Target, Transposase IS116/IS110/IS902 family protein from Bacillales (possibly one domain of it): MLDQEIAQRINSYEEDIERLDSIPGIARRMAEQILAEIGTDVKNQFPTAAHLCLWAALVPGHNESAGKRISTRSKKGNKYLRSALTEAAQSVRGSKNYLGALYRRTAGRKGNKRAAIVVAHAILRIAYYLLTRKEMYVDLGEDYFDKQRQVSIVSH
Starting design, a 94-residue minibinder: NRRFSRLVRRMRRRLVRAAKRIAKSKKMSPKQLKRIRRAVRRIIRKLKRALKKRAGKKLSPSDRADYALAKFLLQLAKLLLKYVKKKEKKAKKQ

Backbone model:
Amino acid sequence: MLDQEIAQRINSYEEDIERLDSIPGIARRMAEQILAEIGTDVKNQFPTAAHLCLWAALVPGHNESAGKRISTRSKKGNKYLRSALTEAAQSVRGSKNYLGALYRRTAGRKGNKRAAIVVAHAILRIAYYLLTRKEMYVDLGEDYFDKQRQVSIVSH
Amino acid sequence: NRRFSRLVRRMRRRLVRAAKRIAKSKKMSPKQLKRIRRAVRRIIRKLKRALKKRAGKKLSPSDRADYALAKFLLQLAKLLLKYVKKKEKKAKKQ
């Protein structure tokens, strides 16, 4: 019973790594770094994706001079997590998928620095949902923004 | 850094193997259980030493990840040790 539970807990850790690795721009070593910073008990520590994003200080449109502090305890995890996610965001800049499209759209409107933050934020939200729902990444498509106005709300 | 990663992954493999051996067999002799107990204690010692060596130090992002995994494995190894010791005592009462 306990011995089977131990093997299952180790397997669950590996599955979480695989879930994160499935996100474009995130390879296995980066997935391990991300999981180490946010922890394996994500839902308990961060009730919502927004909590995690605010804790990491990875919110688009965030004004550094007027920033709201969500946690006084986010001392070491914030900068390491932001660095990993920013690297992942930059790596998808040319990708022919949802995240690449998001990057290029944002970069054209607000510049590359803002685009990296927007995409890093999206990646962290995706990571939250994959870990809490125990799912693998499914790409929304390169043409997501072209179709968003036409289909998604009415489709039944 | 590669040495730490290799150590942690080796300890993971050995811990999984030990847990599976106990789960697979419903009847194990005290001698078999003693062998597993010693293997699990060795895993605990190596993980504790590696963690202590790096405690409080500035670690690369990769080493921070391996440190977190090592702490996770150490917790599980300690639980397995308690279980094996309990099972070993029961086997000796036959």

Everything said here about structure or binding comes from computed models; none of it has been measured at the bench.

The first round brings three substitutions, R12H, A23H and R64F. On the binder's first helix, Arg12 packs against target Ile10 and forms a salt bridge with target Glu14, while Ala23 makes a backbone hydrogen bond to target Asp3. On the third helix, Arg64 pairs with target Glu37 and lies against target Tyr80. The variant is predicted to bind far more weakly, and the starting design stays the reference. The model no longer places the binder with any certainty, so no new contacts can be read. A likely factor is the loss of positive charge opposite two target glutamates, though the three changes cannot be separated.

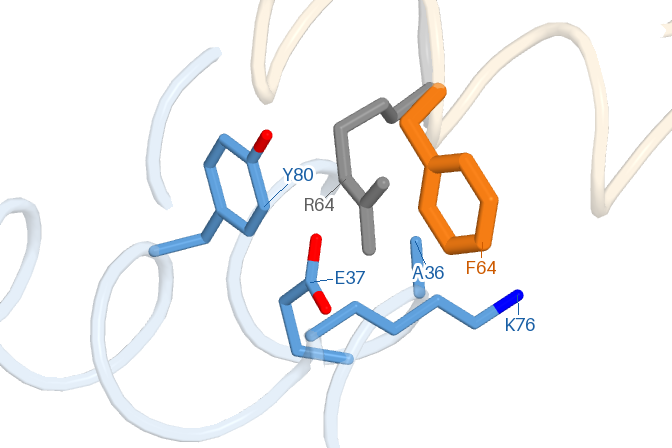
Close-up of R64F, with the variant laid onto the earlier design's pose: old side chain gray, new one orange, and target residues Ala36, Glu37, Lys76 and Tyr80 blue. Here and below, any dashes link polar atoms that lie close in one sampled model; only those that persist from model to model count as bonds in the text.

Next come S62D and L80F, both on the third helix. Ser62 hydrogen-bonds to target Arg29, and Leu80 packs on target Ile6. Predicted affinity is higher, and both substitutions are carried into the new reference. Asp62 now forms a salt bridge with target Arg29, along with a backbone hydrogen bond to it, and also hydrogen-bonds to target Gln33. Phe80 keeps Ile6 and adds target Asp3. A negative charge facing an arginine probably helps, but the larger aromatic ring at 80 may contribute as well.

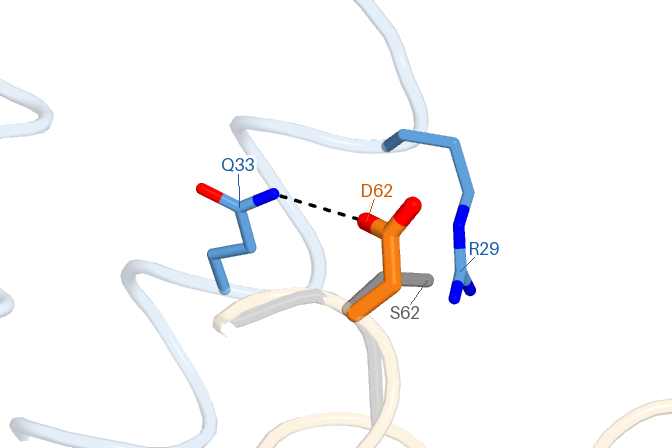
Close-up of S62D with target residues Arg29 and Gln33.

The third round combines R64I, A68W and L76K, all on the third helix. Arg64 still pairs with target Glu37 and touches Tyr80; Ala68 sits against target Ala36; Leu76 packs on target Ile6, Arg9 and Ile10. This combination is predicted to bind far more weakly, so the reference does not change. The binder loses its well-defined placement. One plausible reason is that Lys76 puts a positive charge beside target Arg9, where a greasy side chain had been; the large Trp68 and the uncharged Ile64 could be just as much to blame.

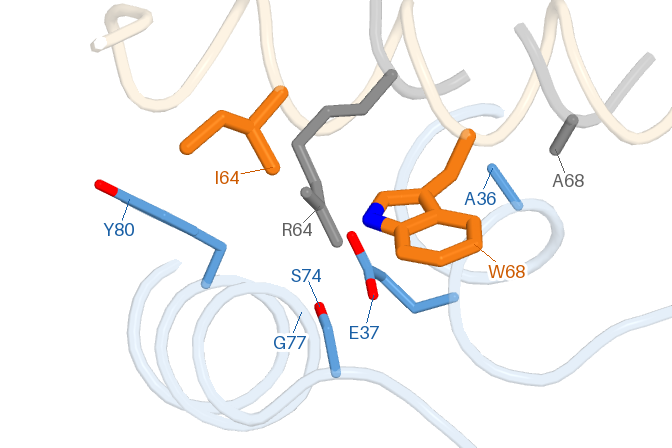
Close-up of A68W and R64I with target residues Ala36, Glu37, Ser74, Gly77 and Tyr80.

Then A19T, D66M and L76A are tried together. Ala19, on the first helix, packs on target Asp3 and Ile6; Asp66, on the third, forms a salt bridge with target Arg29; Leu76 covers Ile6, Arg9 and Ile10. Predicted affinity is about unchanged, and the reference is kept. The new side chains make only light contact: Thr19 with target Ile10, Met66 with Glu32, Ala76 with Arg9 and Ile10. Contacts from Arg12, Leu15 and Ile22 also disappear. So much lost contact would suggest weaker binding, and the contacts do not explain why the prediction holds level.

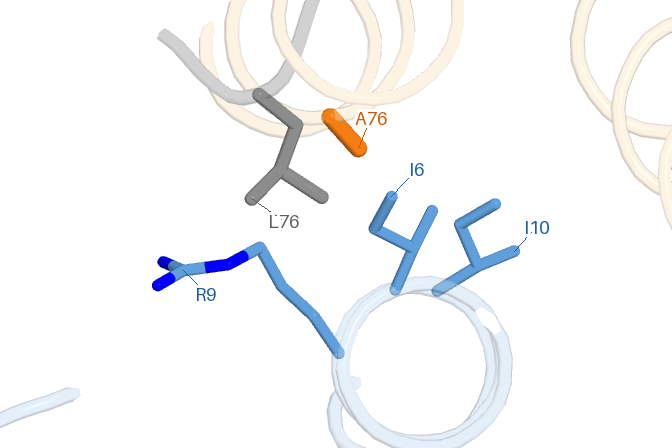
Close-up of L76A with target residues Ile6, Arg9 and Ile10.

D62N and L69S follow. Asp62 is the residue bridging to target Arg29, and Leu69 packs on target Tyr13. The pair is predicted to bind far more weakly and is not carried forward. No dependable pose remains. Asparagine is close to aspartate in size but has no charge, so losing the attraction to Arg29 is a reasonable suspect, alongside the small polar serine that replaces a greasy contact with Tyr13.

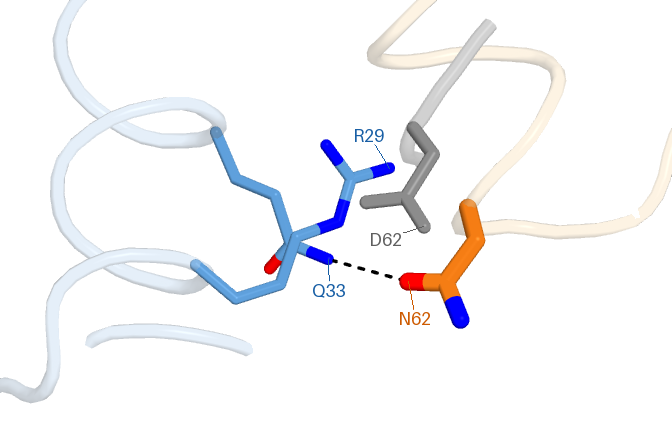
Close-up of D62N with target residues Arg29 and Gln33.

In the next round, D66T, F72I and Y83L all fall on the third helix. Asp66 pairs with target Arg29, Phe72 spans target Arg9, Ile10 and Tyr13, and Tyr83 packs on target Leu2. Predicted affinity is far lower, and the reference stands. The model gives no trustworthy arrangement of the variant. The loss of Asp66's charge and of Phe72's aromatic ring are both likely contributors, and this round cannot say how Leu83 behaves by itself.

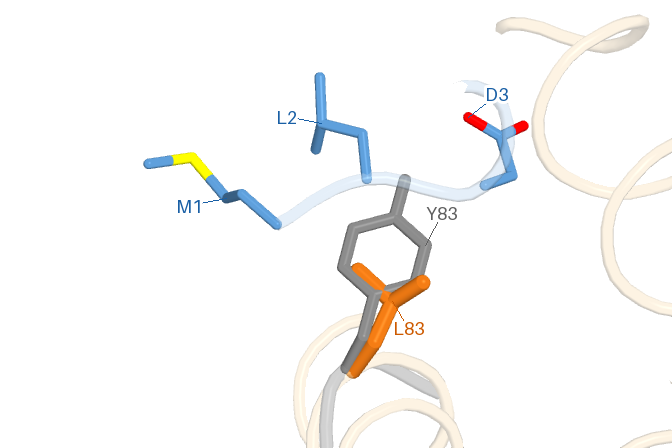
Close-up of Y83L, with the variant laid onto the earlier design's pose, and target residues Met1, Leu2 and Asp3.

Y83L returns, this time with A50V. Tyr83 still rests on target Leu2, while Ala50, on the second helix, has no steady contact with the target. The pair is predicted to bind more tightly, and both substitutions enter the reference. Leu83 keeps Leu2 and reaches target Asp3 too; Val50 still touches nothing on the target. A compact greasy side chain probably suits Leu2, but any effect of A50V would have to arise inside the binder.

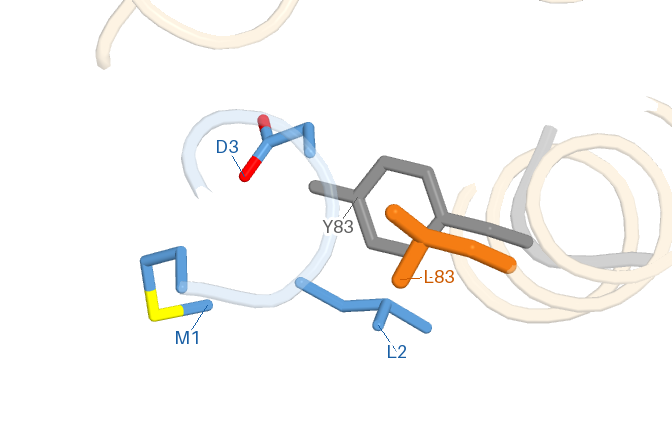
Close-up of Y83L with target residues Met1, Leu2 and Asp3.

F4L and L69T come next. Phe4, on the first helix, has no lasting target contact, and Leu69 packs on target Tyr13. This variant is predicted to bind far more weakly, leaving the reference as it was. Its placement on the target becomes uncertain. Threonine is more polar than leucine and may cover Tyr13 less well; for F4L, the interface offers no explanation either way.

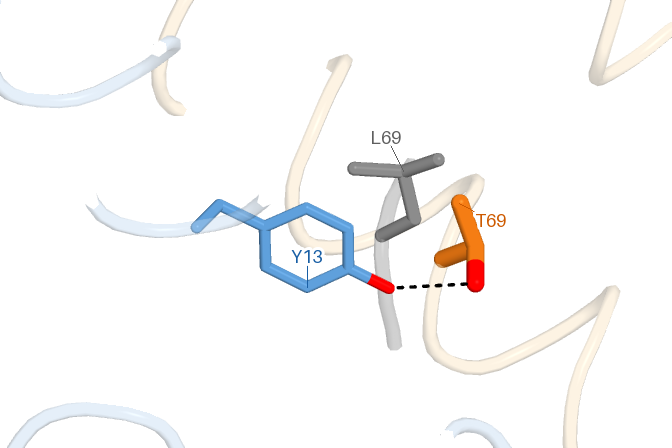
Close-up of L69T with target residue Tyr13.

The following round pairs I22E with F72L. Ile22, on the first helix, packs on target Asp3, and Phe72 lies across Arg9, Ile10 and Tyr13. Predicted affinity is lower, though not drastically, and neither substitution is kept. Glu22 now sets a negative charge near Asp3, and Leu72 retains only Tyr13. Repulsion between the two acids and the smaller side chain at 72 both fit the result, and the round does not separate them.

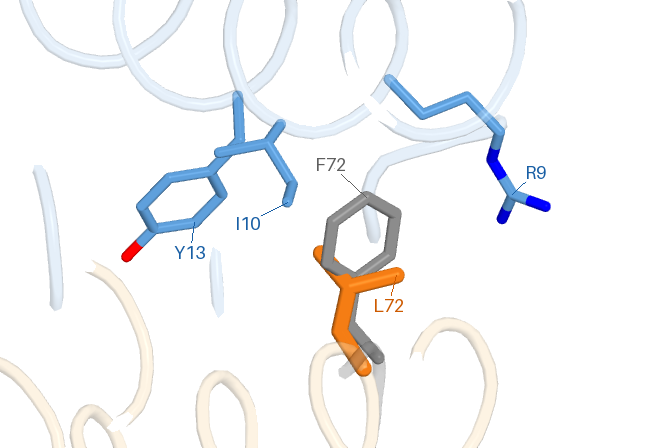
Close-up of F72L with target residues Arg9, Ile10 and Tyr13.

R64D and L83V are then introduced. Arg64 forms the salt bridge with target Glu37 and packs on Tyr80; Leu83 packs on Leu2 and Asp3. The variant is predicted to bind far more weakly, and the reference remains. The pose is again unreliable. Asp64 would place an acid where the target already has one, which is the simplest explanation, although valine's smaller reach at 83 may matter too.

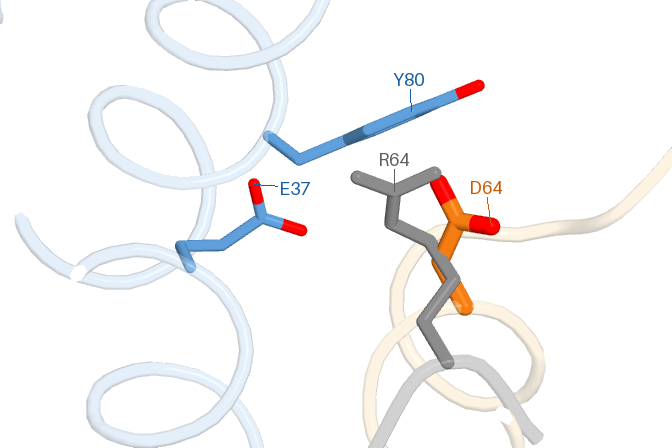
Close-up of R64D with target residues Glu37 and Tyr80.

L69T appears again, now with F72I. Leu69 packs on target Tyr13, and Phe72 on Arg9, Ile10 and Tyr13. Predicted affinity drops far below that of the reference, which is retained. Here the binder shifts on the target. Thr69 grazes Tyr13, Glu32 and Ala36, while Ile72 only brushes Tyr13 and Thr40. Arg12 gains a salt bridge with target Glu32, but that evidently does not make up for the loss. Weaker greasy and aromatic cover is the probable cause.

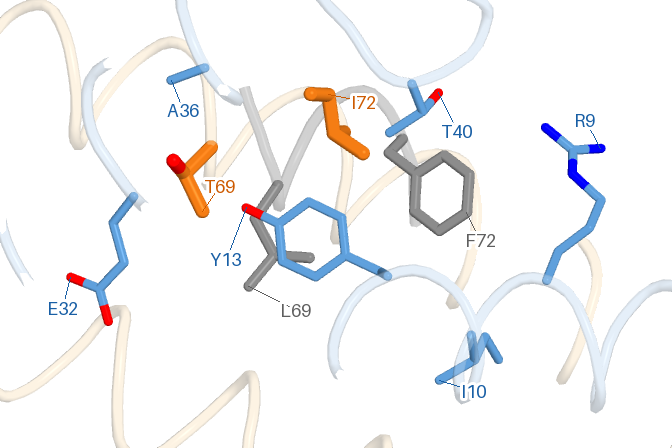
Close-up of F72I and L69T with target residues Arg9, Ile10, Tyr13, Glu32, Ala36 and Thr40.

A65V and L79E are the next pair, both on the third helix. Ala65 packs on target Glu32 and Gln33, and Leu79 makes only slight contact with Leu2, Ile6 and Arg9. The pair is predicted to bind far more weakly and is set aside. Yet Glu79 gains a salt bridge with target Arg9 and packs on Ile6, while Val65 keeps Gln33. The binder also shifts, and Ala23 loses its backbone hydrogen bond to Asp3. The new contacts look favorable, so they do not account for the size of the drop.

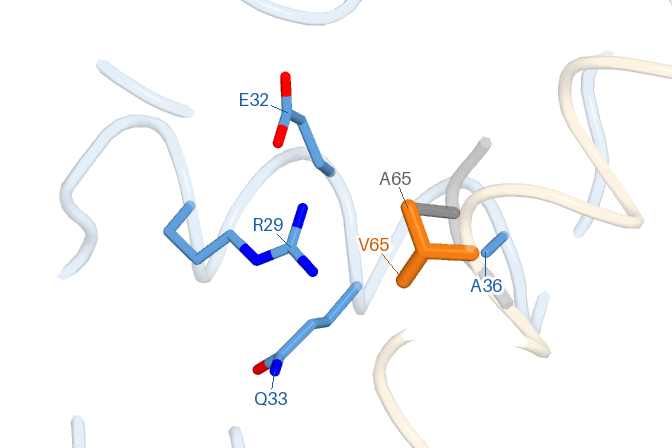
Close-up of A65V with target residues Arg29, Glu32, Gln33 and Ala36.

The same two substitutions, A65V and L79E, are now joined by A23L. In the reference, Ala23 offers target Asp3 little more than its backbone hydrogen bond. This trio is predicted to bind more tightly, and all three changes are carried forward. The binder settles into a shifted pose in which Leu23 packs on target Gln4, Ala7, Gln8 and Asn11, Val65 on Arg29 and Gln33, and Glu79 pairs with Arg9. Because the previous round lacked only A23L, that substitution is what turns the outcome around in this setting, probably by filling space that alanine leaves open.

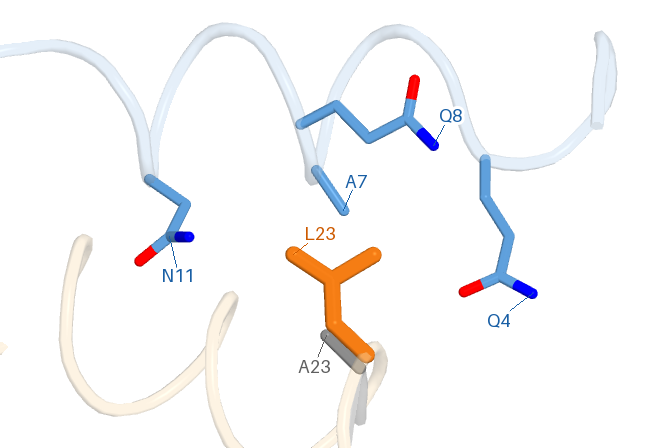
Close-up of A23L, with the old binder laid onto the new pose, and target residues Gln4, Ala7, Gln8 and Asn11.

A19G and R64Q follow. In the new pose Ala19 packs on target Ala7 and Ile10, and Arg64 still joins Glu37 and Tyr80. Predicted affinity is far lower, and the reference is unchanged. No clear binding arrangement survives. Glutamine is polar but uncharged and cannot replace the salt bridge to Glu37; glycine, with no side chain, also gives up contact at 19.

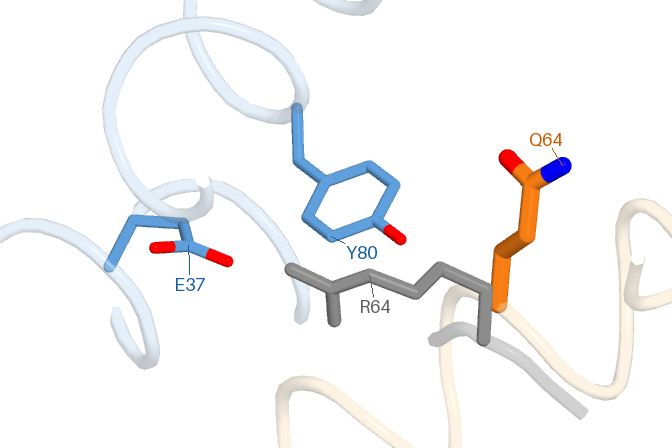
Close-up of R64Q with target residues Glu37 and Tyr80.

R14A is now combined with L69T. Arg14, on the first helix, has no steady target contact, and Leu69, since the shift, packs on target Glu32 and Ala36 rather than Tyr13. The variant is predicted to bind more tightly, and both substitutions join the reference. Thr69 touches Tyr13, Glu32 and Ala36 only lightly, and Ala14 touches nothing on the target. A polar side chain may be better tolerated beside Glu32 in this pose, but the contacts do not really explain the gain, and R14A could be responsible.

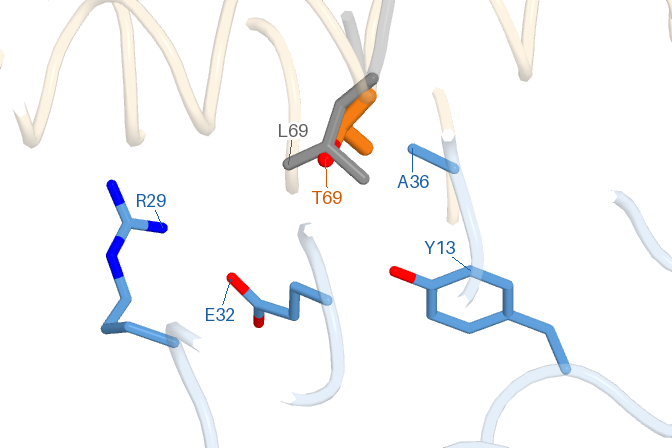
Close-up of L69T with target residues Tyr13, Arg29, Glu32 and Ala36.

Another round tests L23F and E79L. Leu23 packs on Gln4, Ala7, Gln8 and Asn11; Glu79 packs on Ile6 and pairs with target Arg9. The pair is predicted to bind far more weakly, and the reference holds. Phe23 keeps only Ala7, and Leu79 keeps Ile6 without the salt bridge. The bulkier ring seems to fit this spot less well, and the lost charge pairing probably adds to the harm.

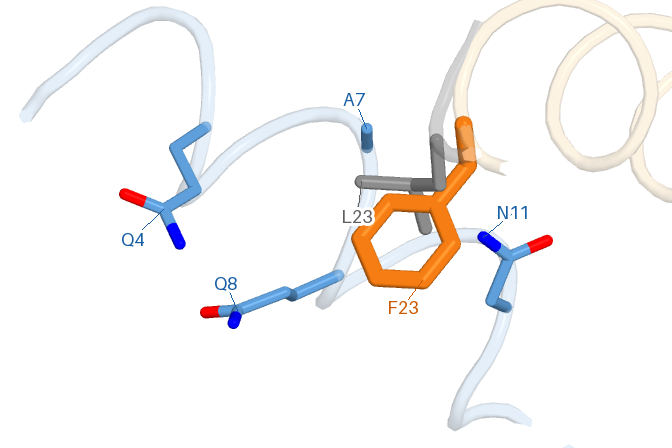
Close-up of L23F with target residues Gln4, Ala7, Gln8 and Asn11.

The best design overall is therefore the one that gained R14A and L69T. It also carries S62D, L80F, A50V, Y83L, A23L, A65V and L79E, and it is predicted to bind far more tightly than the starting design.

Final design: NRRFSRLVRRMRRALVRAAKRILKSKKMSPKQLKRIRRAVRRIIRKLKRVLKKRAGKKLSPDDRVDYATAKFLLQLAKEFLKLVKKKEKKAKKQ

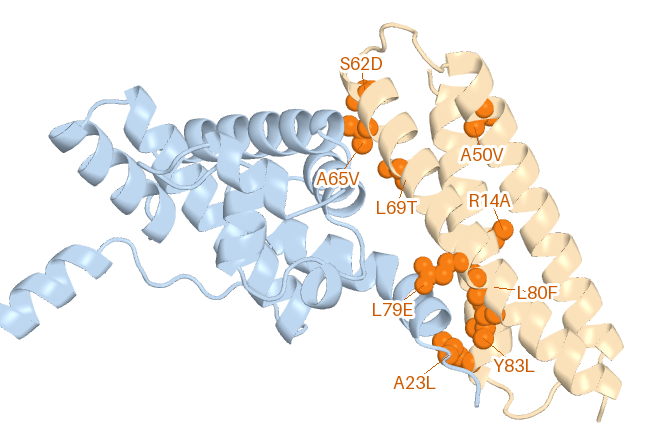
The whole final complex, with the target pale blue, the binder pale orange, and the side chains that differ from the start shown as orange spheres.

Taken together, the predictions favor a binder that covers this target's greasy patches and answers its charges. On the first helix, position 23 wants a leucine: alanine leaves contact unused, and phenylalanine loses most of it. Position 19 does best with something small, though glycine may be too little. On the third helix, acids at 62 and 66 suit target Arg29, and a glutamate at 79 suits Arg9, provided Leu23 is present. Arginine at 64 looks worth keeping, since phenylalanine, isoleucine, aspartate and glutamine all appear in much weaker variants, never alone. Phenylalanine is favored at 72 over leucine or isoleucine, and greasy side chains fit at 80 and 83. Position 69 depends on the pose: threonine accompanies losses before the shift and a gain after it. What to avoid is an acid near target Asp3 or Glu37, a lysine beside Arg9, and the loss of aromatic cover around Tyr13. Most of these changes were tested in company, so each lesson is a lead rather than a rule.